How does a small protein grip a surface where exposed aromatic rings and aliphatic patches lie among charged side chains? Covering nonpolar atoms pays, but burying an unpartnered charge costs. That is the problem posed by this site on the molybdopterin synthase catalytic subunit from Agaricomycetes.

The target sequence: MSLKPESSVDASLHTEQVSCVLTHSDLDVQRIIASVQDGAAGATAVFIGTTRNSFKVTRLEYQAYSALAIKTMAAVVQHAIAGASRSEHHTQNSVQPIIKCSVHHRLGSVPIGEPSIVIAVSSPHRKEAFVACEAILEDVKRTAQIWKREYYAGEDESAGEWKANA

The starting 84-residue minibinder: RSLRLTLPPPLPPDDGVDLDAVAREMARRLRERPGIRATVFPEGGRVVADLDVDPSVSLADASLDARFAYAAALDRDLDERARR

In silico complex, binder last:
């Protein structure tokens, strides 16, 4: 039985506060940003990772072990939320420092200039939103079971290695 | 051809993971891949895979197969513990 074919599939995991999505569809940045809006949010932090035109790269391919990757993404987000709560305990015990988080990662072939990941975090205050957004980005890239491969113009288009999501 | 992978630990940190069992399951899955011979063992809190890869198999494909096998083994370990 092949190790790969059924593993890299669309997946999602949602709670009231957290949305994690792996999808082969284009990422709808504006809809993702809207999904974390809330009347109590004074700030929304957003990260958009795009495939950039670097030397000879024509596209990226992403594959994931989706069944675990989606759980890892959710755990990363919960860890970042917990980190923000510890920062707030000094000043306001009853304030929810993070309101909503959404993390969408695209799978399959991603053309130059198209988003591969979108992270949106809403919070009453900007500092907590940016801290959580950055923590989520760093931890997803380091730990989620999502791998990328660069494809190059030229003679050996299969030369790229599968790498951790960077 | 040879390739060594040092696989990342799970997040969040999980002291319940049986790394020996994960390594055995990873190796079992890799034995099903034609053209790859794998020695898989825990070392320093991480799983290490030494791959010997036939010329007909790309190192990129072998690397990806190993990463999928590791992820599947971790997911199995997690699922088995959740059912206990």
């Amino acid at each position: 039985m092949s190790l790969k074919p059924e593993s890299s599939v669309d997946a999602s995991l949602h709670t009231e506060q957290v949305s994690c999505v792996l999808t082969h569809s284009d990422l709808d940045v504006q809809r993702i940003i809207a999904s974390v809006q809330d009347g109590a949010a004074g700030a929304t932090a957003v990260f958009i990772g795009t495939t950039r035109n670097s030397f000879k790269v024509t596209r990226l391919e992403y594959q994931a072990y989706s069944a675990l990757a989606i759980k890892t993404m959710a755990a990363v987000v919960q860890h970042a939320i917990a980190g923000a709560s510890r920062s707030e305990h000094h000043t306001q015990n009853s304030v929810q420092p993070i309101i909503k988080c959404s993390v969408h990662h695209r799978l399959g072939s991603v053309p130059i200039g198209e988003p591969s990941i979108v992270i949106a975090v809403s919070s009453p205050h900007r500092k907590e939103a940016f801290v959580a957004c950055e923590a989520i980005l760093e931890d997803v890239k380091r730990t989620a079971q999502i791998w990328k491969r660069e494809y190059y113009a030229g003679e050996d288009e299969s030369a790229g290695e599968w790498k951790a999501n960077a | 051809r040879s390739l060594r992978l040092t696989l990342p630990p799970p997040l969040p940190p999980d002291d319940g993971v049986d790394l020996d069992a994960v390594a055995r399951e990873m190796a079992r899955r890799l034995r099903e891949r034609p053209g790859i011979r794998a020695t898989v063992f825990p070392e320093g809190g991480r799983v290490v895979a030494d791959l010997d890869v036939d010329p007909s198999v790309s190192l990129a494909d072998a690397s990806l197969d190993a990463r999928f096998a590791y992820a599947a083994a971790l997911d199995r370990d997690l699922d088995e513990r959740a059912r206990r």

Every structure and binding verdict here comes from computation, not experiment. The binder meets the target through its second helix and a loop near its N-terminus. Each mutant is built on, and compared with, the best design so far, called the template.

How does P12→D affect the binder? It probably outperforms the starting design, and becomes the template. The loop proline only grazes target A75, the aspartate has no lasting partner, and binder D65 lets go of target L3. These contacts do not explain the gain.

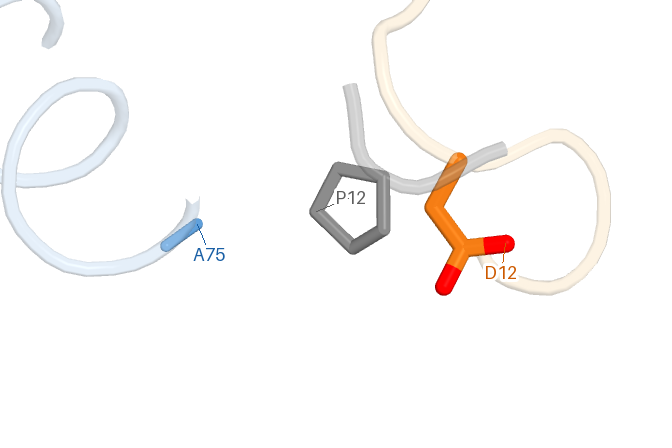
P12→D near target A75, with the old side chain gray, the new one orange and the target blue. These views use one predicted model apiece and draw its polar contacts as dashes; a bond that most other predictions lack is treated as absent in the text.

Does R67→M + D79→K improve, impair or maintain predicted binding? It likely improves it, and both mutations are kept. On the second helix, arginine 67 lies against target W147 alone, whereas methionine also reaches W162 and K163. A flexible, uncharged chain plausibly suits those rings, and the binder's loop gains contacts too. Position 79, however, trades a salt bridge to target K71 for neighbouring positive charges. Methionine seems the likelier benefit, though it is not tested alone.

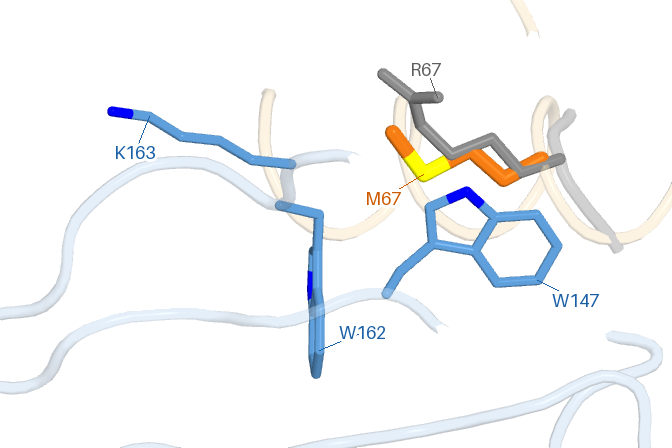
R67→M with target W147, W162 and K163.

Is R29→A + A60→L expected to bind worse? Yes, the prediction is worse. Position 29, in the first helix, makes no persistent target contact either way. Alanine 60 skims target R149 and W162, while leucine presses against both, plus G160 and E161. More contact need not help: leucine may suit this polar edge poorly, or the binder may miss its arginine.

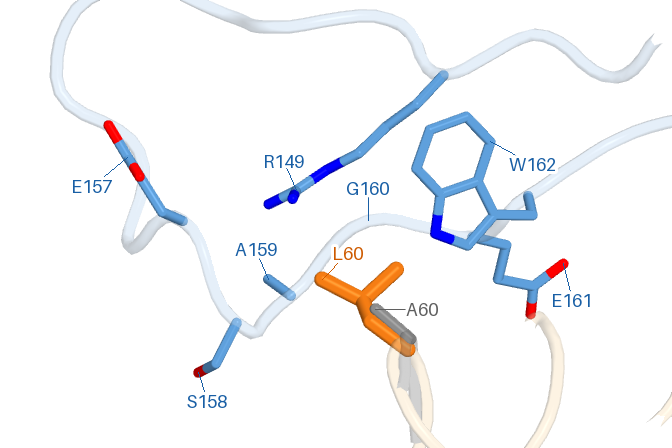
A60→L beside target R149 and the stretch from E157 to W162.

Does M67→N + D75→N favour binding? It is predicted to disfavour it strongly. The shorter, polar asparagine 67 keeps target W147 but loses W162 and K163. At binder position 75, the salt bridge to target K71 becomes a hydrogen bond. Thinner tryptophan coverage and lost charge pairing could both contribute.

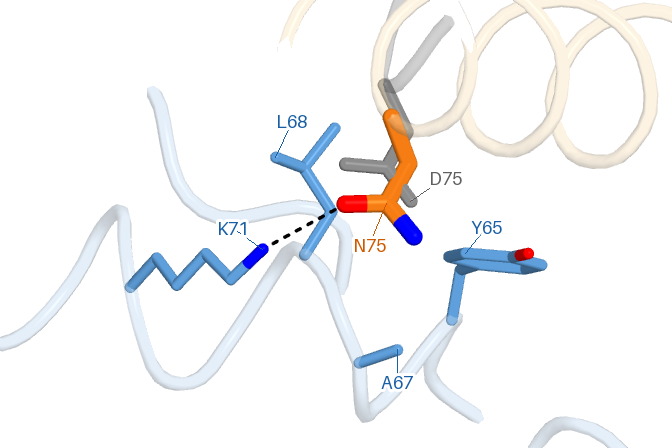
D75→N with target Y65, L68 and K71.

How does P8→R + L59→A compare with the template? It probably falls far short. In the binder's loop, proline 8 rests on target T143, whereas arginine lies against R142, another positive residue. Alanine 59 gives up a faint touch on target E161. Losing the rigid proline may unsettle the loop, though the mutations cannot be separated.

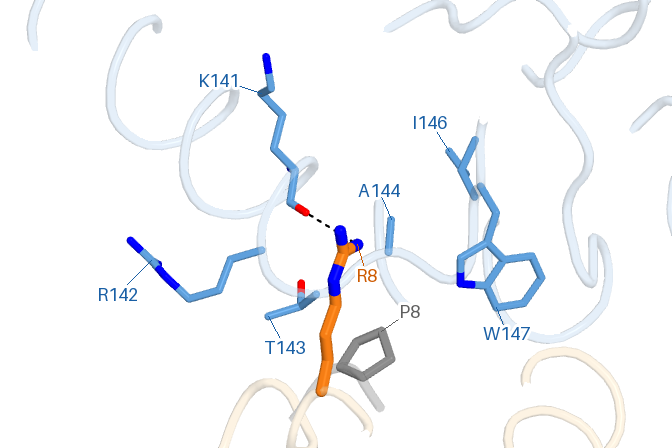
P8→R near target R142 and T143.

What does D75→Q + K79→N do to modelled binding? It likely maintains it, and the template stays. Glutamine 75 gives up target L68 and the K71 salt bridge but hydrogen-bonds to Y65, while asparagine 79 removes the like charge near K71. Hydrogen bonds also appear to the backbone of target G160 and W162. Losses and gains may cancel, so the salt bridge looks dispensable in this pairing.

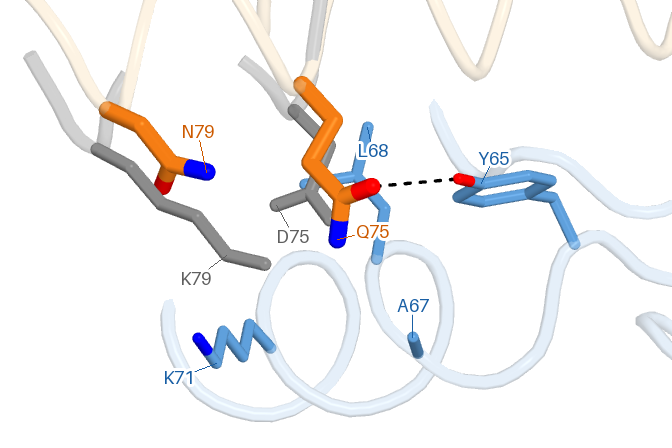
D75→Q + K79→N with target Y65, L68 and K71.

Is R33→M + A71→I predicted to bind worse? Yes, far worse. Binder R33, in a loop, only brushes target S2 and L3, while binder A71 sits against Y65 and Q145. The mutant cannot be placed reliably, so its contacts are unknown. A branched isoleucine may be too bulky for the alanine's space.

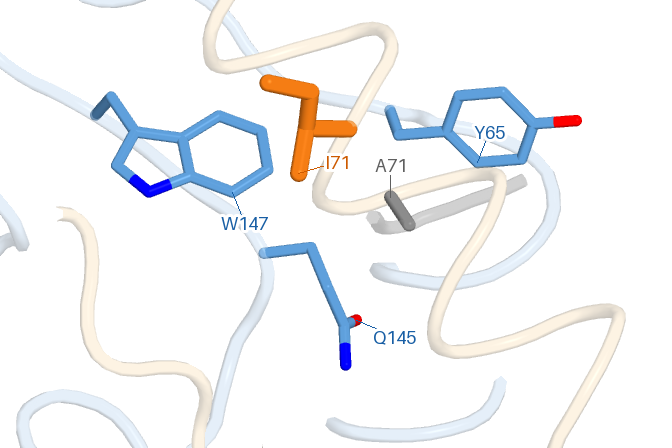
A71→I, laid onto the template's pose, with target Y65, Q145 and W147.

Does D15→P help or hinder? It hinders predicted binding greatly. Neither residue at this loop position holds on to the target, yet binder P8 loses target T143 and binder M67 loses W162. Proline restricts the backbone, so it may reshape the loop and disturb contacts at a distance.

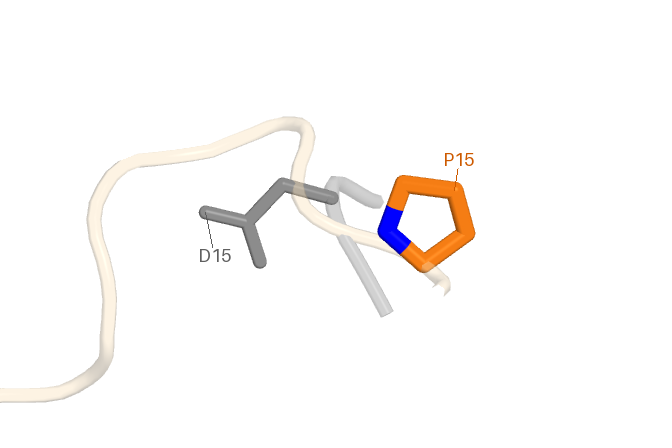
D15→P, with no target residue close enough to draw.

How does A71→T + A72→L fare? It probably underperforms the template by a wide margin. Both helix positions still touch target Y65, and threonine adds W147. But binder M67 loses target W162, and binder D75 loses its salt bridge. Larger side chains here may keep the helix from seating closely.

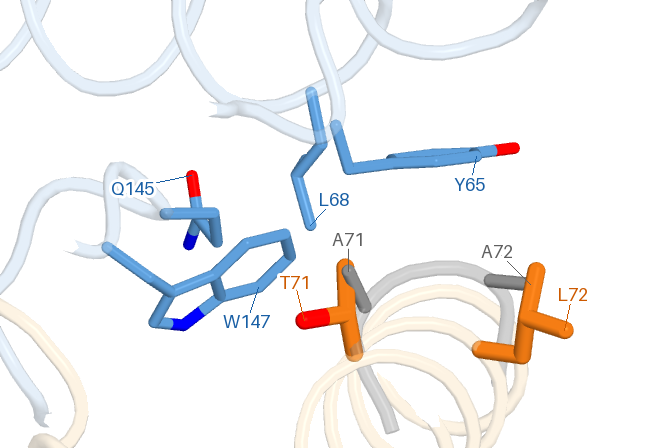
A71→T + A72→L with target Y65, Q145 and W147.

What does L64→I + F68→M do to predicted affinity? It likely reduces it sharply. Isoleucine 64 keeps target W162 and swaps K4 for W147. Methionine 68 keeps the phenylalanine's contacts with target A64 and W147, losing K4 and S7 but adding Y65. Binder P8 and L11 each lose a contact. Isoleucine, branched close to the backbone, may fit this helix poorly, but either mutation could be responsible.

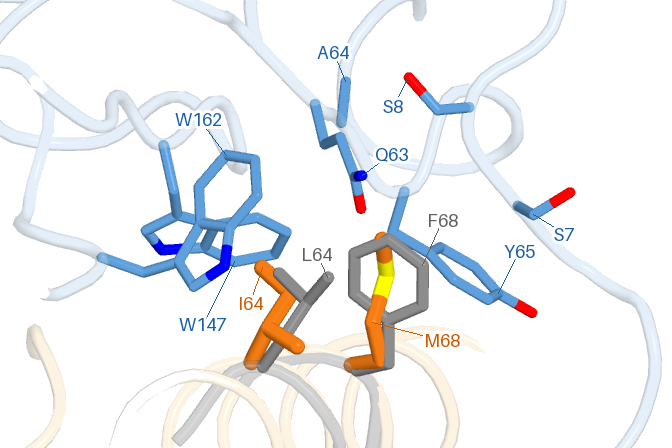
L64→I + F68→M with target Y65, W147 and W162.

Is L11→E + D52→R expected to be the weaker binder? Yes, it is predicted to be much weaker. Loop residue L11 nestles among target A75, V76, D139 and T143, its backbone hydrogen-bonded to R142. Glutamate merely skims this patch, where a carboxylate would plausibly be unwelcome beside nonpolar groups and D139. Position 52, on a binder strand, stays out of contact.

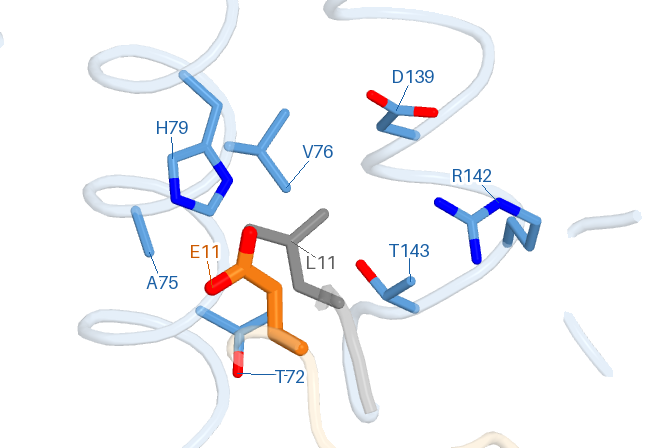
L11→E with target A75, V76, D139, R142 and T143.

Is L11→E + A60→S favourable for binding? It is computed to be strongly unfavourable. The pose shifts, glutamate 11 rests only on target T72, and serine 60 lies against E161. Two large losses now share this glutamate, which points to the leucine's importance without isolating it.

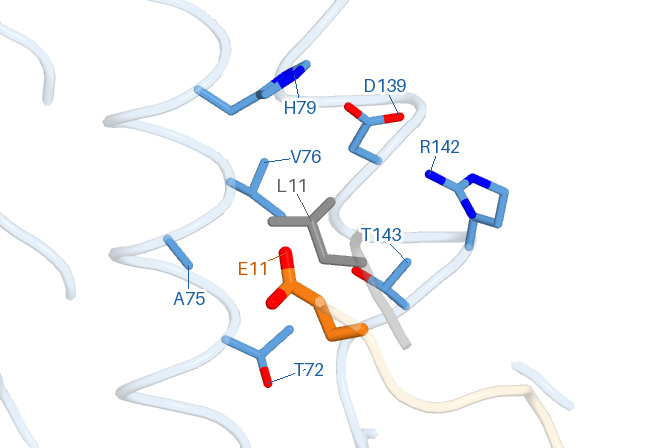
L11→E with target T72, A75, V76 and T143.

How does A60→F + A72→V measure up? It probably trails the template badly. Phenylalanine leans on target R149 and valine retains Y65, but the binder moves, and its L64 loses target W162 while its loop loses contacts. Added bulk at either position may displace the helix.

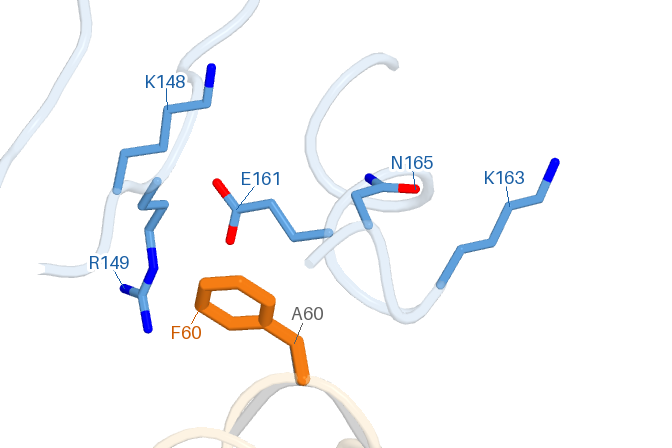
A60→F near target R149 and E161, with the template laid onto the mutant's pose.

Is computed binding improved, impaired or maintained by A60→H + D75→N? It is likely much impaired. Histidine only grazes target R149, and asparagine keeps Y65 but loses L68 and K71. The pose shifts again, and a new salt bridge from binder D61 to target R149 apparently cannot compensate.

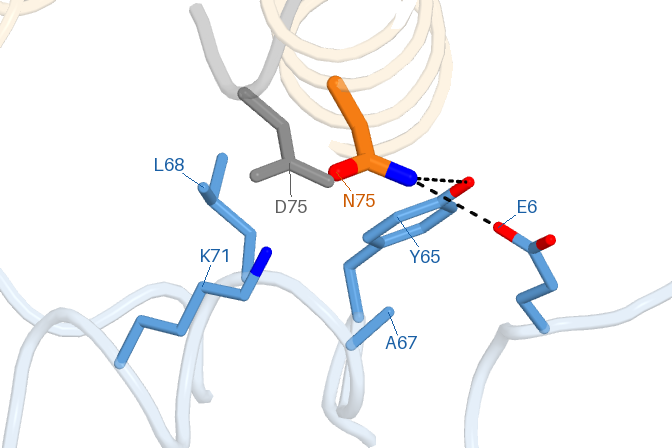
D75→N with target Y65, L68 and K71.

Is F68→M + D77→E expected to bind worse? No, better by prediction, and both are kept. Methionine 68 retains target S7, A64 and W147, exchanging K4 for Y65, while helix position 77 remains out of contact. Binder P8 gains target W147 and A164, and binder A60 forms a backbone hydrogen bond with G160. A pliable methionine may let the helix settle. The earlier loss with F68→M now casts suspicion on L64→I, although D77→E could contribute here.

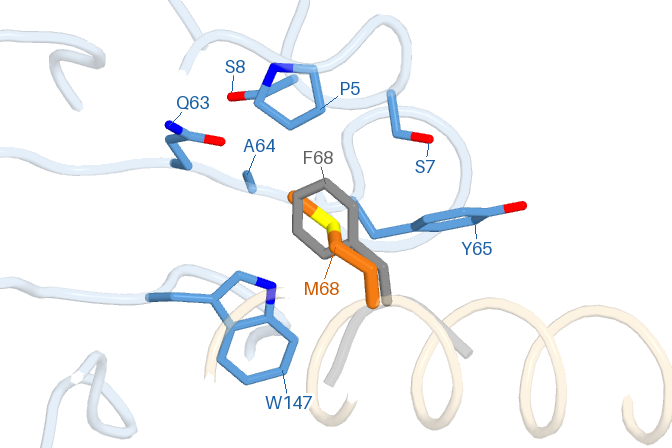
F68→M with target S7, A64, Y65 and W147.

The best design carries P12→D + R67→M + F68→M + D77→E + D79→K. It has a confidently modelled interface and is predicted to bind far better than the start.

Its sequence: RSLRLTLPPPLDPDDGVDLDAVAREMARRLRERPGIRATVFPEGGRVVADLDVDPSVSLADASLDAMMAYAAALDRELKERARR

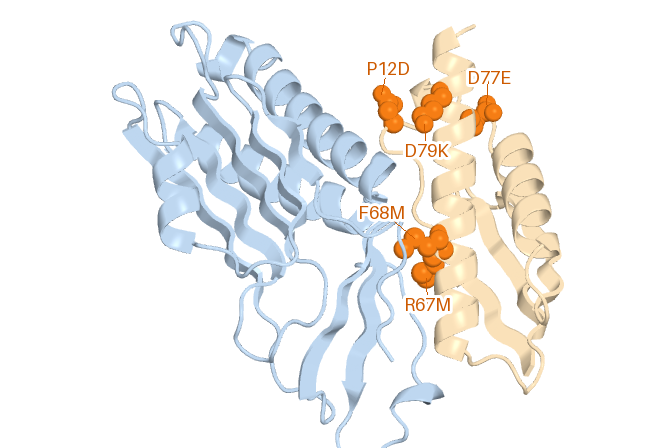
The final complex, with the target pale blue, the binder pale orange and the mutated side chains as orange spheres.

So what does this target want? The predictions favour nonpolar, adaptable side chains over its aromatic residues: binder L64 and M67 on target W147 and W162, and M68 on W147 and Y65. They favour small alanines at binder positions 71 and 72, against target Y65, and at 60, beside the target's G160 loop. Binder D75 pairs with target K71, although glutamine is tolerated together with N79. In the binder's loop, they favour proline at 8, on target T143, leucine at 11, in the patch around target A75 and V76, and aspartate at 12.

They argue against charge at binder positions 8 and 11, proline at 15, isoleucine at 64, asparagine at 67 or 75, and replacing the three alanines. Of these warnings, only proline at 15 is tested alone, and the rest are inferences from paired mutations.